A glutamate projects from a helix of the target, an RNA-binding protein from a Candidatus Bathyarchaeota archaeon, beside a nonpolar patch of proline, isoleucine and alanine. The starting design, a 93-residue minibinder, faced this site with its first and fourth helices. All structures and binding effects described here were computed, not measured.

Target sequence: MRKTDRKSRGDLPTVRIGKRGITPSLIKEILKNLKKTGIVKVRILKTGFKDHTAEEIAMNIAEATDSNVTKMIGHTFTLRKAKR

Starting design: MSRVERIVQRIIRVLDIIELVVGDTLKRVLRIARRLKRIGRRYLKKRDRKADRRVLREFKRGLKRIKKEKELDPFAGVLDRFLRELDRLLAEQ

This is the structural model for those sequences.
């Protein structure tokens, strides 16, 4: 039995926002995962907040990547590619 | 808040991210983005509905110019969506 092989068991691609904040490489990585799998989980490290709330960060990134925030728990949010 | 005010706010937030991504490499994009943000912030502060059509036209023109840059292909989707929303709002003026 290979339960660890199941994609849906929290194996979502995860991107982290650190002290450098929102960077070109962060946006490119999010877009890459959205294109590849349609979904990406983003974790905001303590140093990644700066002067923003988690909600502000999630909404701004979702808008910029043409995606929707489908889940938000603590300092982690999930983006799903917007339907066309 | 009006629909025009809401789209101006949304566009300003995306322009902030575009500026971070391009940095100093696309001075034309930076210049346009900063001009649009200045126009948008002044519009939001004054809250003068007589300026709705003008701000929509300025944003449409500026976003079309920004979209021409190949380096901004990752943002093509959000820019196209904003342009369609701006057109819809302009048709209602």
């Amino acid at each position: 039995m290979r339960k660890t092989d199941r994609k849906s068991r929290g194996d979502l691609p995860t991107v982290r926002i650190g002290k450098r904040g929102i960077t070109p490489s962060l946006i490119k990585e999010i877009l890459k995962n959205l294109k590849k799998t349609g979904i990406v989980k983003v974790r905001i490290l303590k140093t990644g907040f700066k002067d923003h709330t988690a909600e502000e960060i999630a909404m701004n990134i979702a808008e910029a990547t043409d995606s929707n925030v489908t889940k938000m728990i603590g300092h982690t949010f999930t983006l799903r590619k917007a339907k066309r | 808040m009006s629909r025009v005010e809401r789209i101006v706010q949304r566009i300003i937030r995306v322009l902030d991210i575009i500026e971070l991504v391009v940095g100093d490499t696309l001075k034309r994009v930076l210049r346009i983005a900063r001009r649009l943000k200045r126009i948008g912030r002044r519009y939001l502060k004054k809250r003068d509905r007589k300026a709705d059509r003008r701000v929509l036209r300025e944003f449409k023109r500026g976003l079309k110019r920004i979209k021409k840059e190949k380096e901004l292909d990752p943002f093509a989707g959000v820019l196209d969506r904003f342009l369609r929303e701006l057109d819809r709002l302009l048709a209602e003026q």

## Round 1

The first edits were L20S+D52A+A76V. Binder Leu20, in helix 1, grazed target Ile22 and Pro24, while binder Asp52 (helix 3) and Ala76 (helix 4) had no lasting target contact. Relative to the starting design, predicted binding improved greatly, and all three edits were kept.

None of the new side chains steadily touched the target. However, binder Arg10 gained a salt bridge to target Asp66, binder Pro74 settled against target Pro24 and Ile27, and the like-charged Arg84 residues of the two chains separated. A shift in docking may explain the gain, although no single edit could be credited.

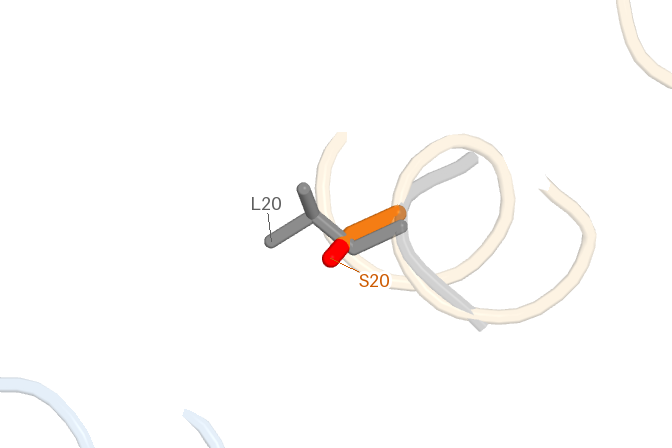
L20S with the old binder overlaid on the new pose, old side chain gray and new orange; target residues, blue in close-ups, are too distant to appear here. These views use one predicted model apiece and draw its polar contacts as dashes; the discussion ignores those that don't recur across predictions.

## Round 2

I17N+E71F replaced binder Ile17, which lay in helix 1 against target Asn60 and Ala64, and loop residue Glu71, which touched target Pro24. Introducing the pair sharply decreased predicted affinity. No reliable complex emerged, possibly because a polar amide suited the methyl group of target Ala64 poorly.

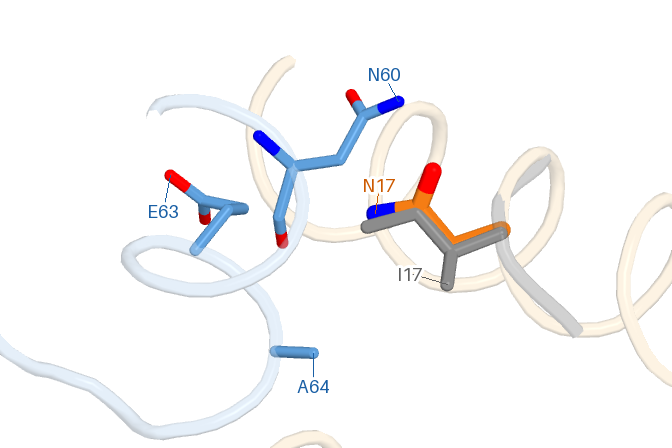
I17N overlaid on the earlier pose, with target Asn60, Glu63 and Ala64.

## Round 3

R10F+F75Y altered both contacting helices. Binder Arg10 formed salt bridges with target Glu63 and Asp66, and binder Phe75 rested on target Pro24, Ile27 and Ala64. Against the best design so far, modelled binding was much weaker, with no dependable pose. Phenylalanine cannot pair with carboxylates, and tyrosine brings a hydroxyl to a nonpolar patch, so either edit could have been responsible.

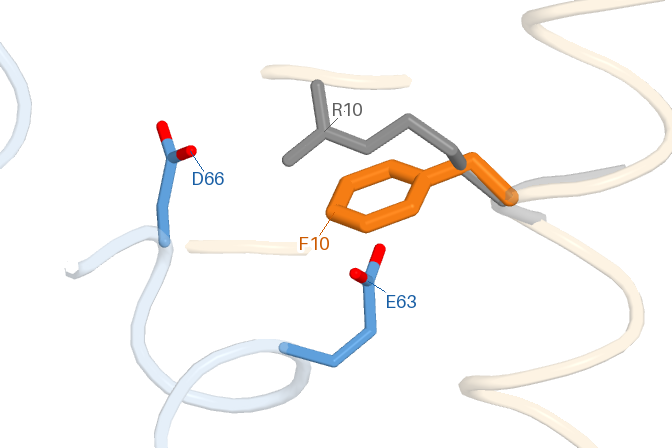
R10F overlaid on the earlier pose, with target Glu63 and Asp66.

## Round 4

I17M+V78N+R81E changed binder Ile17, next to target Asn60 and Ala64, and two helix 4 residues touching target Asp66: Val78 and the salt-bridging Arg81. Afterwards, the binder showed a large loss in predicted affinity and could not be placed with confidence. Reversing a charge beside target Asp66 plausibly contributed.

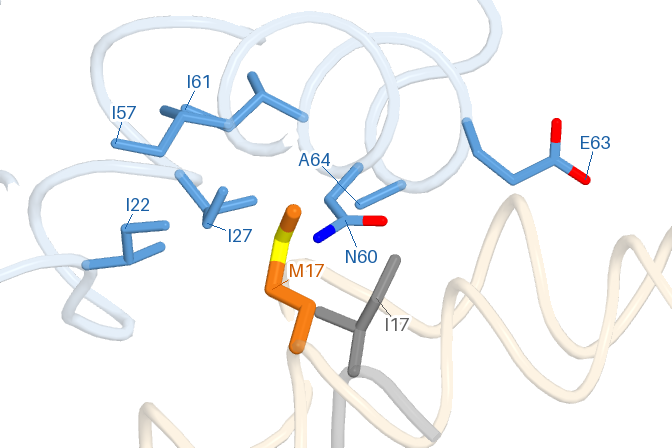
I17M amid target Ile22, Ile27, Asn60, Ile61 and Ala64.

## Round 5

Next came I17A+E71Y+D73N+P74F. Binder Ile17 met target Asn60 and Ala64, binder Glu71 met target Pro24, and binder Asp73 had no steady partner. Binder Pro74, early in helix 4, sat against target Pro24, Ile27 and Lys28. The computed verdict was that binding worsened greatly. The pose was uncertain, but shrinking one contact residue while enlarging another may have spoiled the fit.

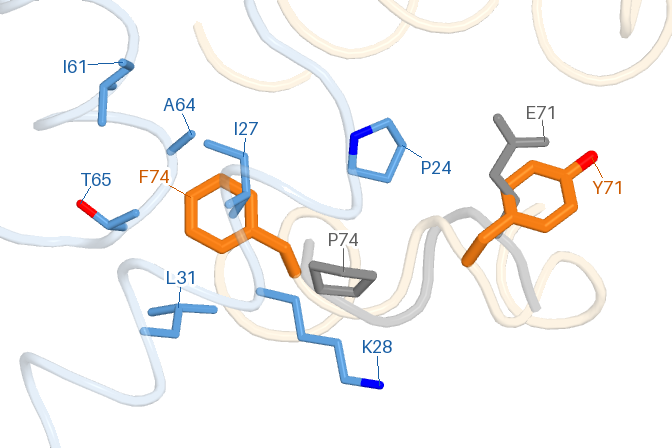
P74F and E71Y overlaid on the earlier pose, near target Pro24, Ile27, Lys28 and Leu31.

## Round 6

R10E alone reversed the charge of the binder arginine that paired with target Glu63 and Asp66. Relative to the best design so far, predicted binding deteriorated severely. No trustworthy docking remained, most likely because attraction to these acidic residues had become repulsion.

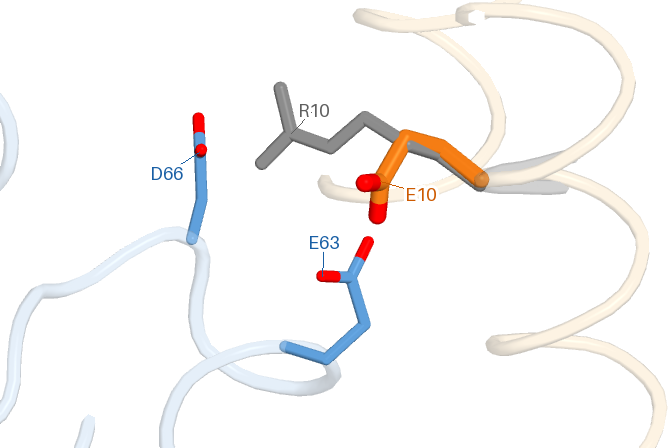
R10E overlaid on the earlier pose, with target Glu63 and Asp66.

## Round 7

E71L+L72K edited the binder loop before helix 4, where Glu71 touched target Pro24 and Leu72 had no regular target contact. Introducing them greatly decreased computed affinity and left the pose unresolved. The contacts did not explain this, although lysine might have disturbed packing within the binder.

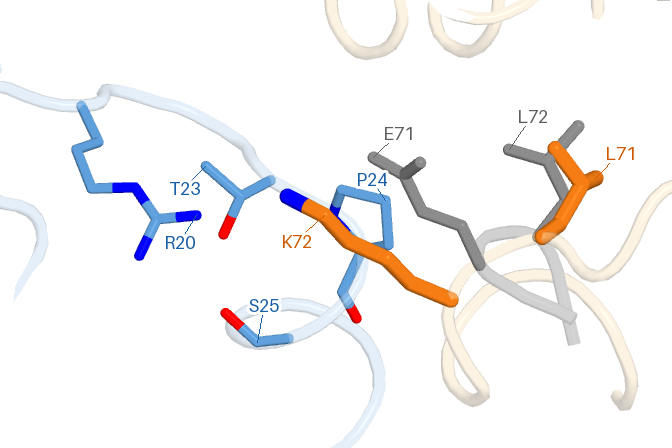
L72K and E71L overlaid on the earlier pose, with target Arg20, Thr23, Pro24 and Ser25.

## Round 8

V14R+E71F+P74V replaced binder Val14, which brushed target Glu63 from helix 1, along with Glu71 and Pro74, which together covered target Pro24, Ile27 and Lys28. Against the best design so far, predicted binding was far weaker. Without a credible complex the cause stayed unclear, but offering target Glu63 another arginine did not rescue this combination.

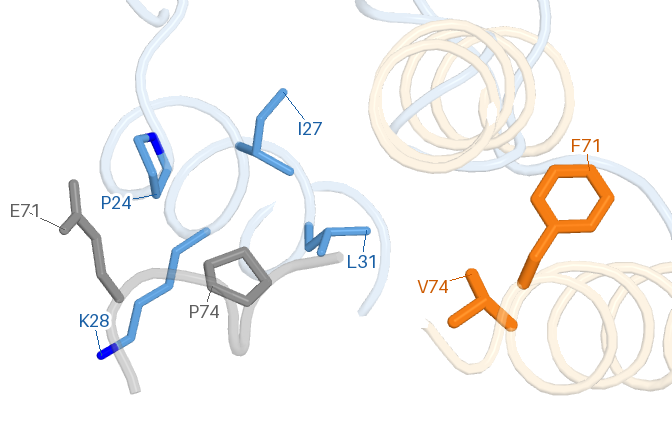
P74V and E71F overlaid on the earlier pose, with target Pro24, Ile27, Lys28 and Leu31.

## Round 9

R10N+I17T+V21Y ran along binder helix 1, where Arg10 paired with target Glu63 and Asp66, Ile17 met target Asn60 and Ala64, and Val21 lay on target Ile22, Thr23 and Pro24. The binder then showed a large loss in expected affinity and no settled pose. Lost charge, reduced nonpolar surface and added bulk could each have contributed.

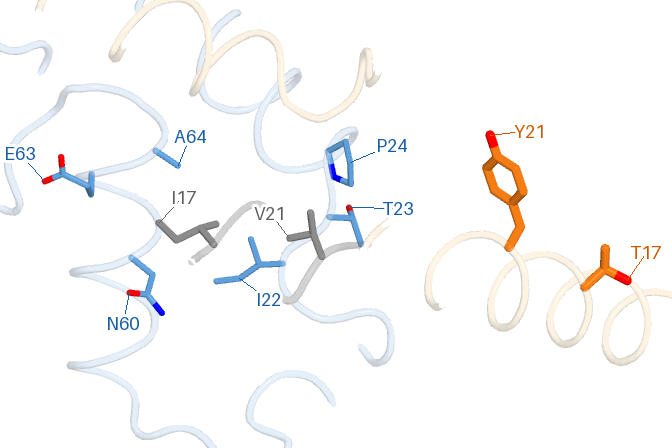
V21Y and I17T overlaid on the earlier pose, near target Ile22, Pro24, Asn60 and Ala64.

## Round 10

I17L exchanged the binder isoleucine beside target Asn60 and Ala64 for its isomer. The predicted verdict was much worse binding, with no reliable placement. Leucine is similarly hydrophobic but branches one carbon farther from the backbone, which suggested that this position depended on shape as well as nonpolar character.

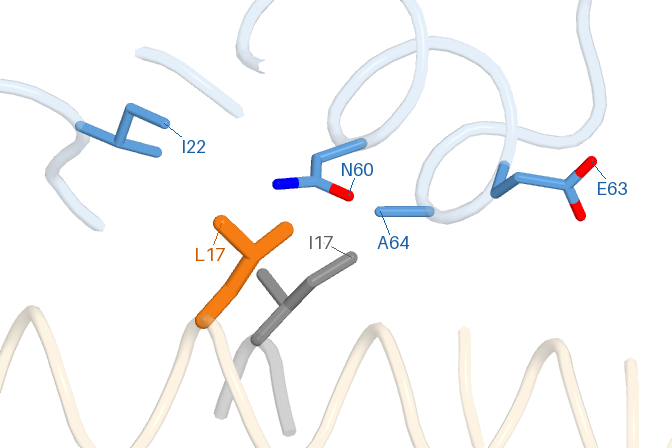
I17L with target Ile22, Asn60, Glu63 and Ala64.

## Round 11

E71K+F75L+G77P+F82M covered the binder's loop and helix 4. Glu71 touched target Pro24, Phe75 lay on target Pro24, Ile27 and Ala64, Gly77 had no steady partner, and Phe82 skimmed target Glu63 and Asp66. Relative to the best design so far, modelled binding deteriorated sharply. No convincing complex was available to separate the four effects.

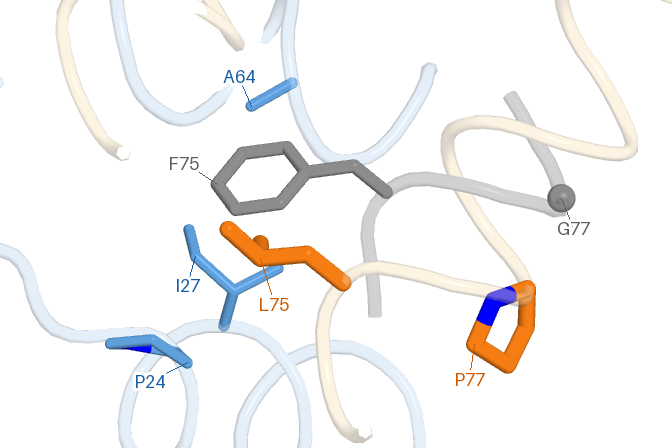
F75L and G77P with target Pro24, Ile27 and Ala64.

## Round 12

P74K replaced the binder proline resting on target Pro24, Ile27 and Lys28. Introducing it greatly decreased predicted affinity and left the docking uncertain. A long, charged side chain probably fitted poorly where a compact ring had been, and target Lys28 may have repelled it.

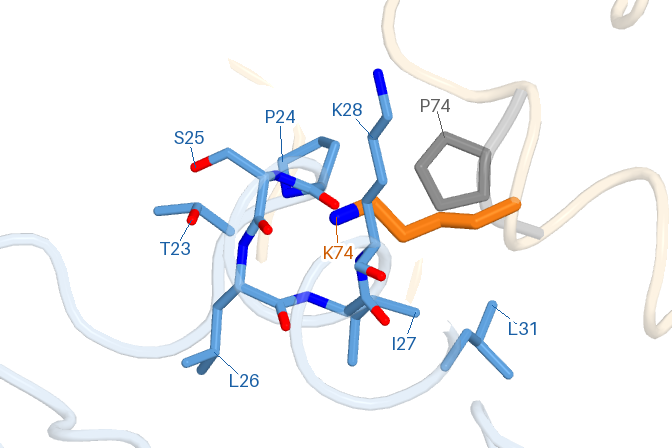
P74K overlaid on the earlier pose, near target Pro24, Ile27 and Lys28.

## Round 13

I17N+F82H changed binder Ile17, against target Asn60 and Ala64, and binder Phe82, lightly touching target Glu63 and Asp66. Against the best design so far, computed binding was far weaker, with no well-defined pose. The edit shared with round 2 cast suspicion on Asn17, although it was never tested alone.

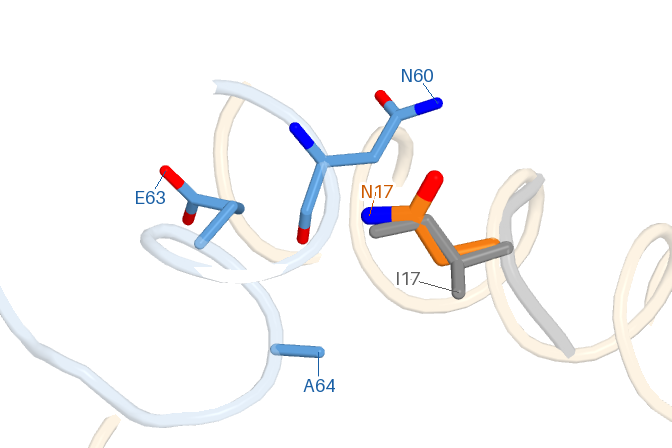
I17N overlaid on the earlier pose, with target Asn60, Glu63 and Ala64.

## Round 14

V78T swapped a methyl for a hydroxyl on the binder's helix 4 valine, which leaned on target Asp66. After this edit, the binder showed a gain in predicted affinity and became the best design so far.

Binder Thr78 still touched target Asp66, and now also lay against target Ala64 and hydrogen-bonded to its backbone. Threonine has nearly the shape of valine, so it probably added a polar bond without disturbing the fit.

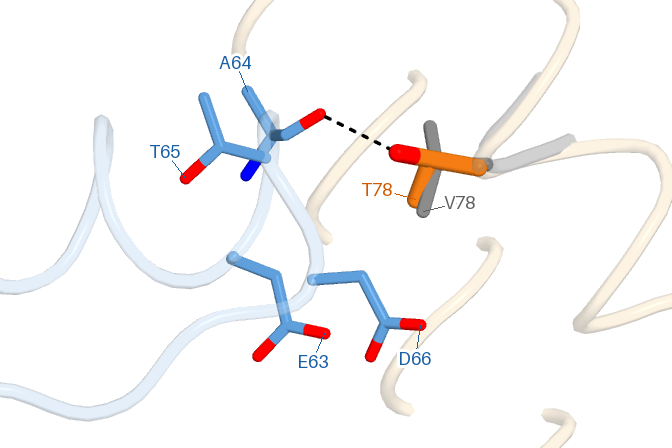
V78T with target Glu63, Ala64, Thr65 and Asp66.

## Round 15

Y43A+L44V+E71I altered binder Tyr43 and Leu44, helix 2 residues without steady target contacts, and binder Glu71, beside target Pro24. The computed verdict was that binding worsened greatly, and no dependable complex was found. The contacts gave no explanation, though smaller side chains in helix 2 might have loosened the binder's fold.

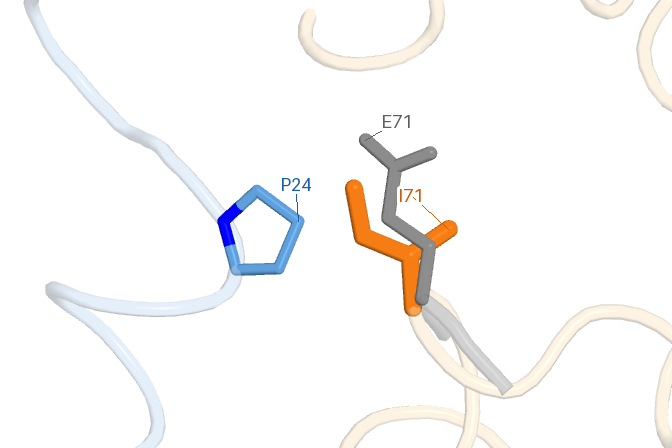
E71I overlaid on the earlier pose, with target Pro24.

## Round 16

I7Y+G77P changed binder Ile7 in helix 1 and Gly77 in helix 4, neither in sustained contact with the target. Relative to the best design so far, predicted binding improved, and both edits were carried forward.

Neither new residue engaged the target, and binder Ile17 lost its contact with target Ala64, so the contacts did not account for the gain. Proline may have stiffened the early part of helix 4, but its effect was not isolated.

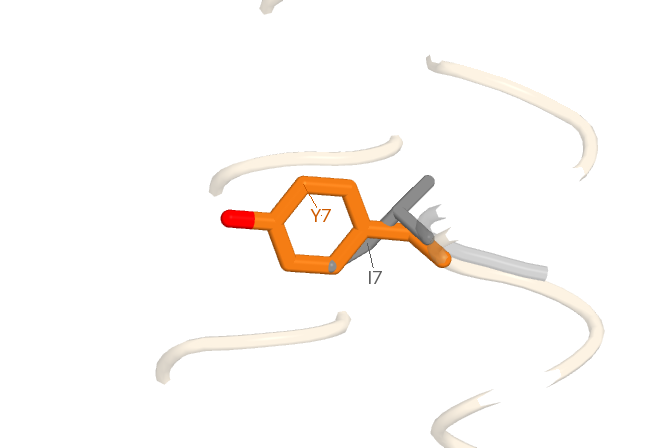
I7Y, with no target residue near enough to be drawn.

## Round 17

E71A+F82Y+R84L replaced binder Glu71, on target Pro24; binder Phe82, on target Glu63 and Asp66; and binder Arg84, again near target Arg84. Introducing them sharply decreased predicted affinity.

Binder Tyr82 hydrogen-bonded to the backbone of target Glu63, binder Leu84 removed the like-charge pairing, and binder Ile17 regained target Ala64, but binder Ala71 only grazed target Pro24. Reduced loop packing may have outweighed these apparent gains, or the tyrosine may have fitted poorly despite its bond.

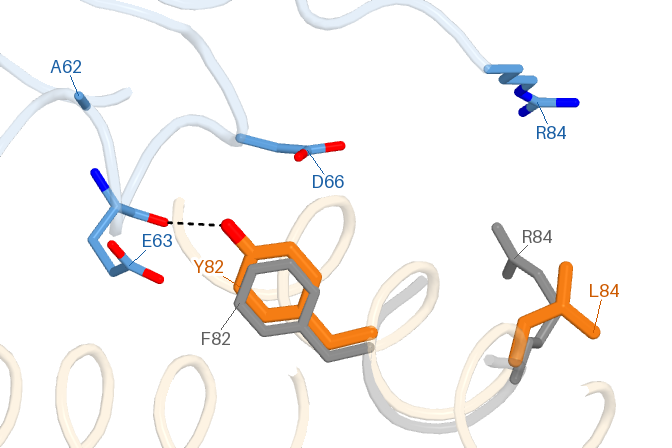
F82Y and R84L with target Ala62, Glu63, Asp66 and Arg84.

## Round 18

E5L+E71I+F75L+L90E changed binder Glu71, on target Pro24, and binder Phe75, on target Pro24, Ile27 and Ala64. Binder Glu5 (helix 1) and Leu90 (helix 4) had no steady target partners. Against the best design so far, predicted binding was stronger, and all four edits were kept.

Binder Ile71 stayed on target Pro24, plausibly a good match for that nonpolar ring, while binder Leu75 retained only target Ala64. Binder Arg13 gained contacts with target Met59 and Asn60. Meanwhile, binder Arg10 lost its salt bridge to target Asp66 and approached target Arg84, and binder Pro74 and Thr78 left target Pro24 and Asp66, respectively. No edit could be singled out. E71I and F75L had each appeared in losing combinations, so their effects probably depended on, or were masked by, other changes.

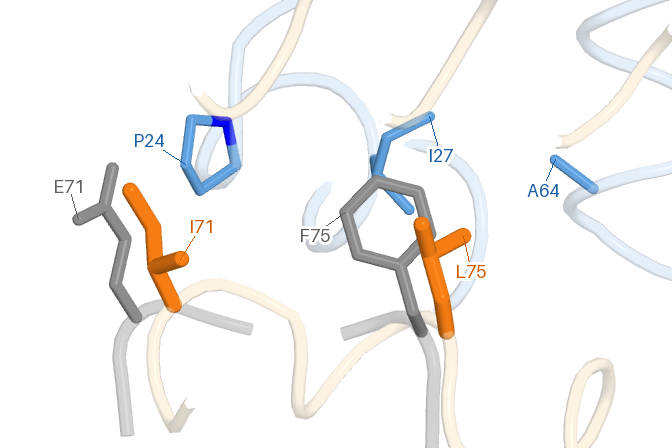
F75L and E71I with target Pro24, Ile27 and Ala64.

## Round 19

V21N replaced the binder's helix 1 valine lying on target Ile22 and Pro24. Afterwards, the binder showed a large loss in predicted affinity relative to the best design so far.

Binder Asn21 still touched target Pro24 and hydrogen-bonded to the backbone of target Ile22, and helix 4 gained contacts. However, binder Asp16 lost its hydrogen bond to target Asn60, and binder Ile17 parted from target Ile61 and Ala64. The new bond may have come at the cost of seating helix 1 properly.

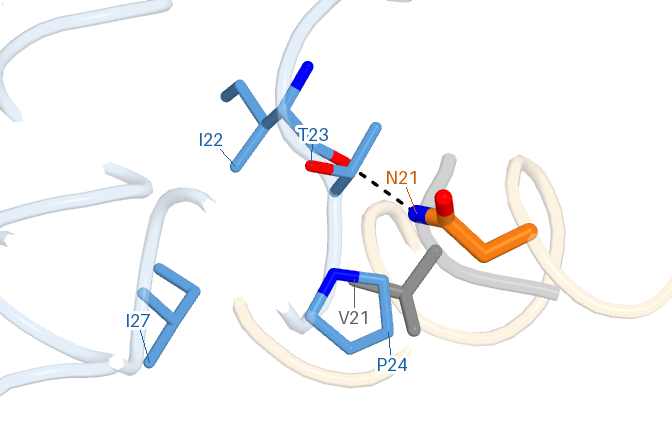
V21N with target Ile22, Thr23, Pro24 and Ile27.

## What the predictions favored

The best design overall came from round 18. It carried E5L+I7Y+L20S+D52A+E71I+F75L+A76V+G77P+V78T+L90E, had a confidently modelled interface, and was predicted to bind far better than the start.

Final design: MSRVLRYVQRIIRVLDIIESVVGDTLKRVLRIARRLKRIGRRYLKKRDRKAARRVLREFKRGLKRIKKEKILDPLVPTLDRFLRELDRLEAEQ

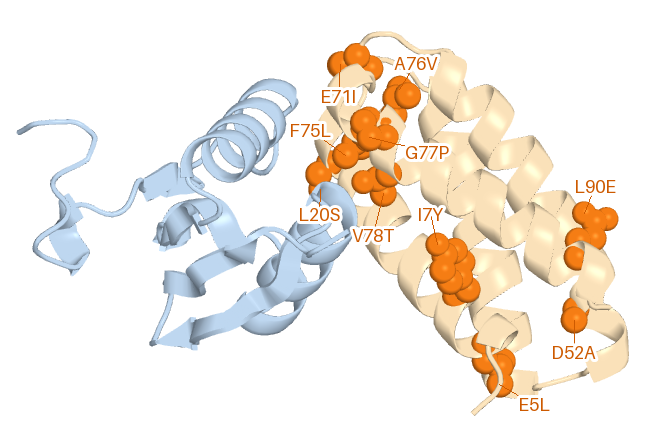
The final complex, with the target pale blue, the binder pale orange and side chains that differ from the start as orange spheres.

On binder helix 1, the predictions favored a positive Arg10 facing target Glu63, a beta-branched nonpolar Ile17 against target Ile22, Asn60, Ile61 and Ala64, and a small nonpolar Val21 on target Ile22 and Pro24. On helix 4, they favored compact Pro74 against target Ile27 and Lys28, and Thr78 for its hydrogen bond to the backbone of target Ala64. Single edits supported each of these choices. Evidence was less direct for binder Ile71 on target Pro24, binder Leu75 on target Ala64, binder Arg81 paired with target Asp66, and binder Phe82 on target Glu63.

The predictions disfavored an acid at binder position 10, lysine at 74, asparagine at 21, and even leucine at 17. An added hydrogen bond accompanied better predicted binding only where the side chain also kept its shape.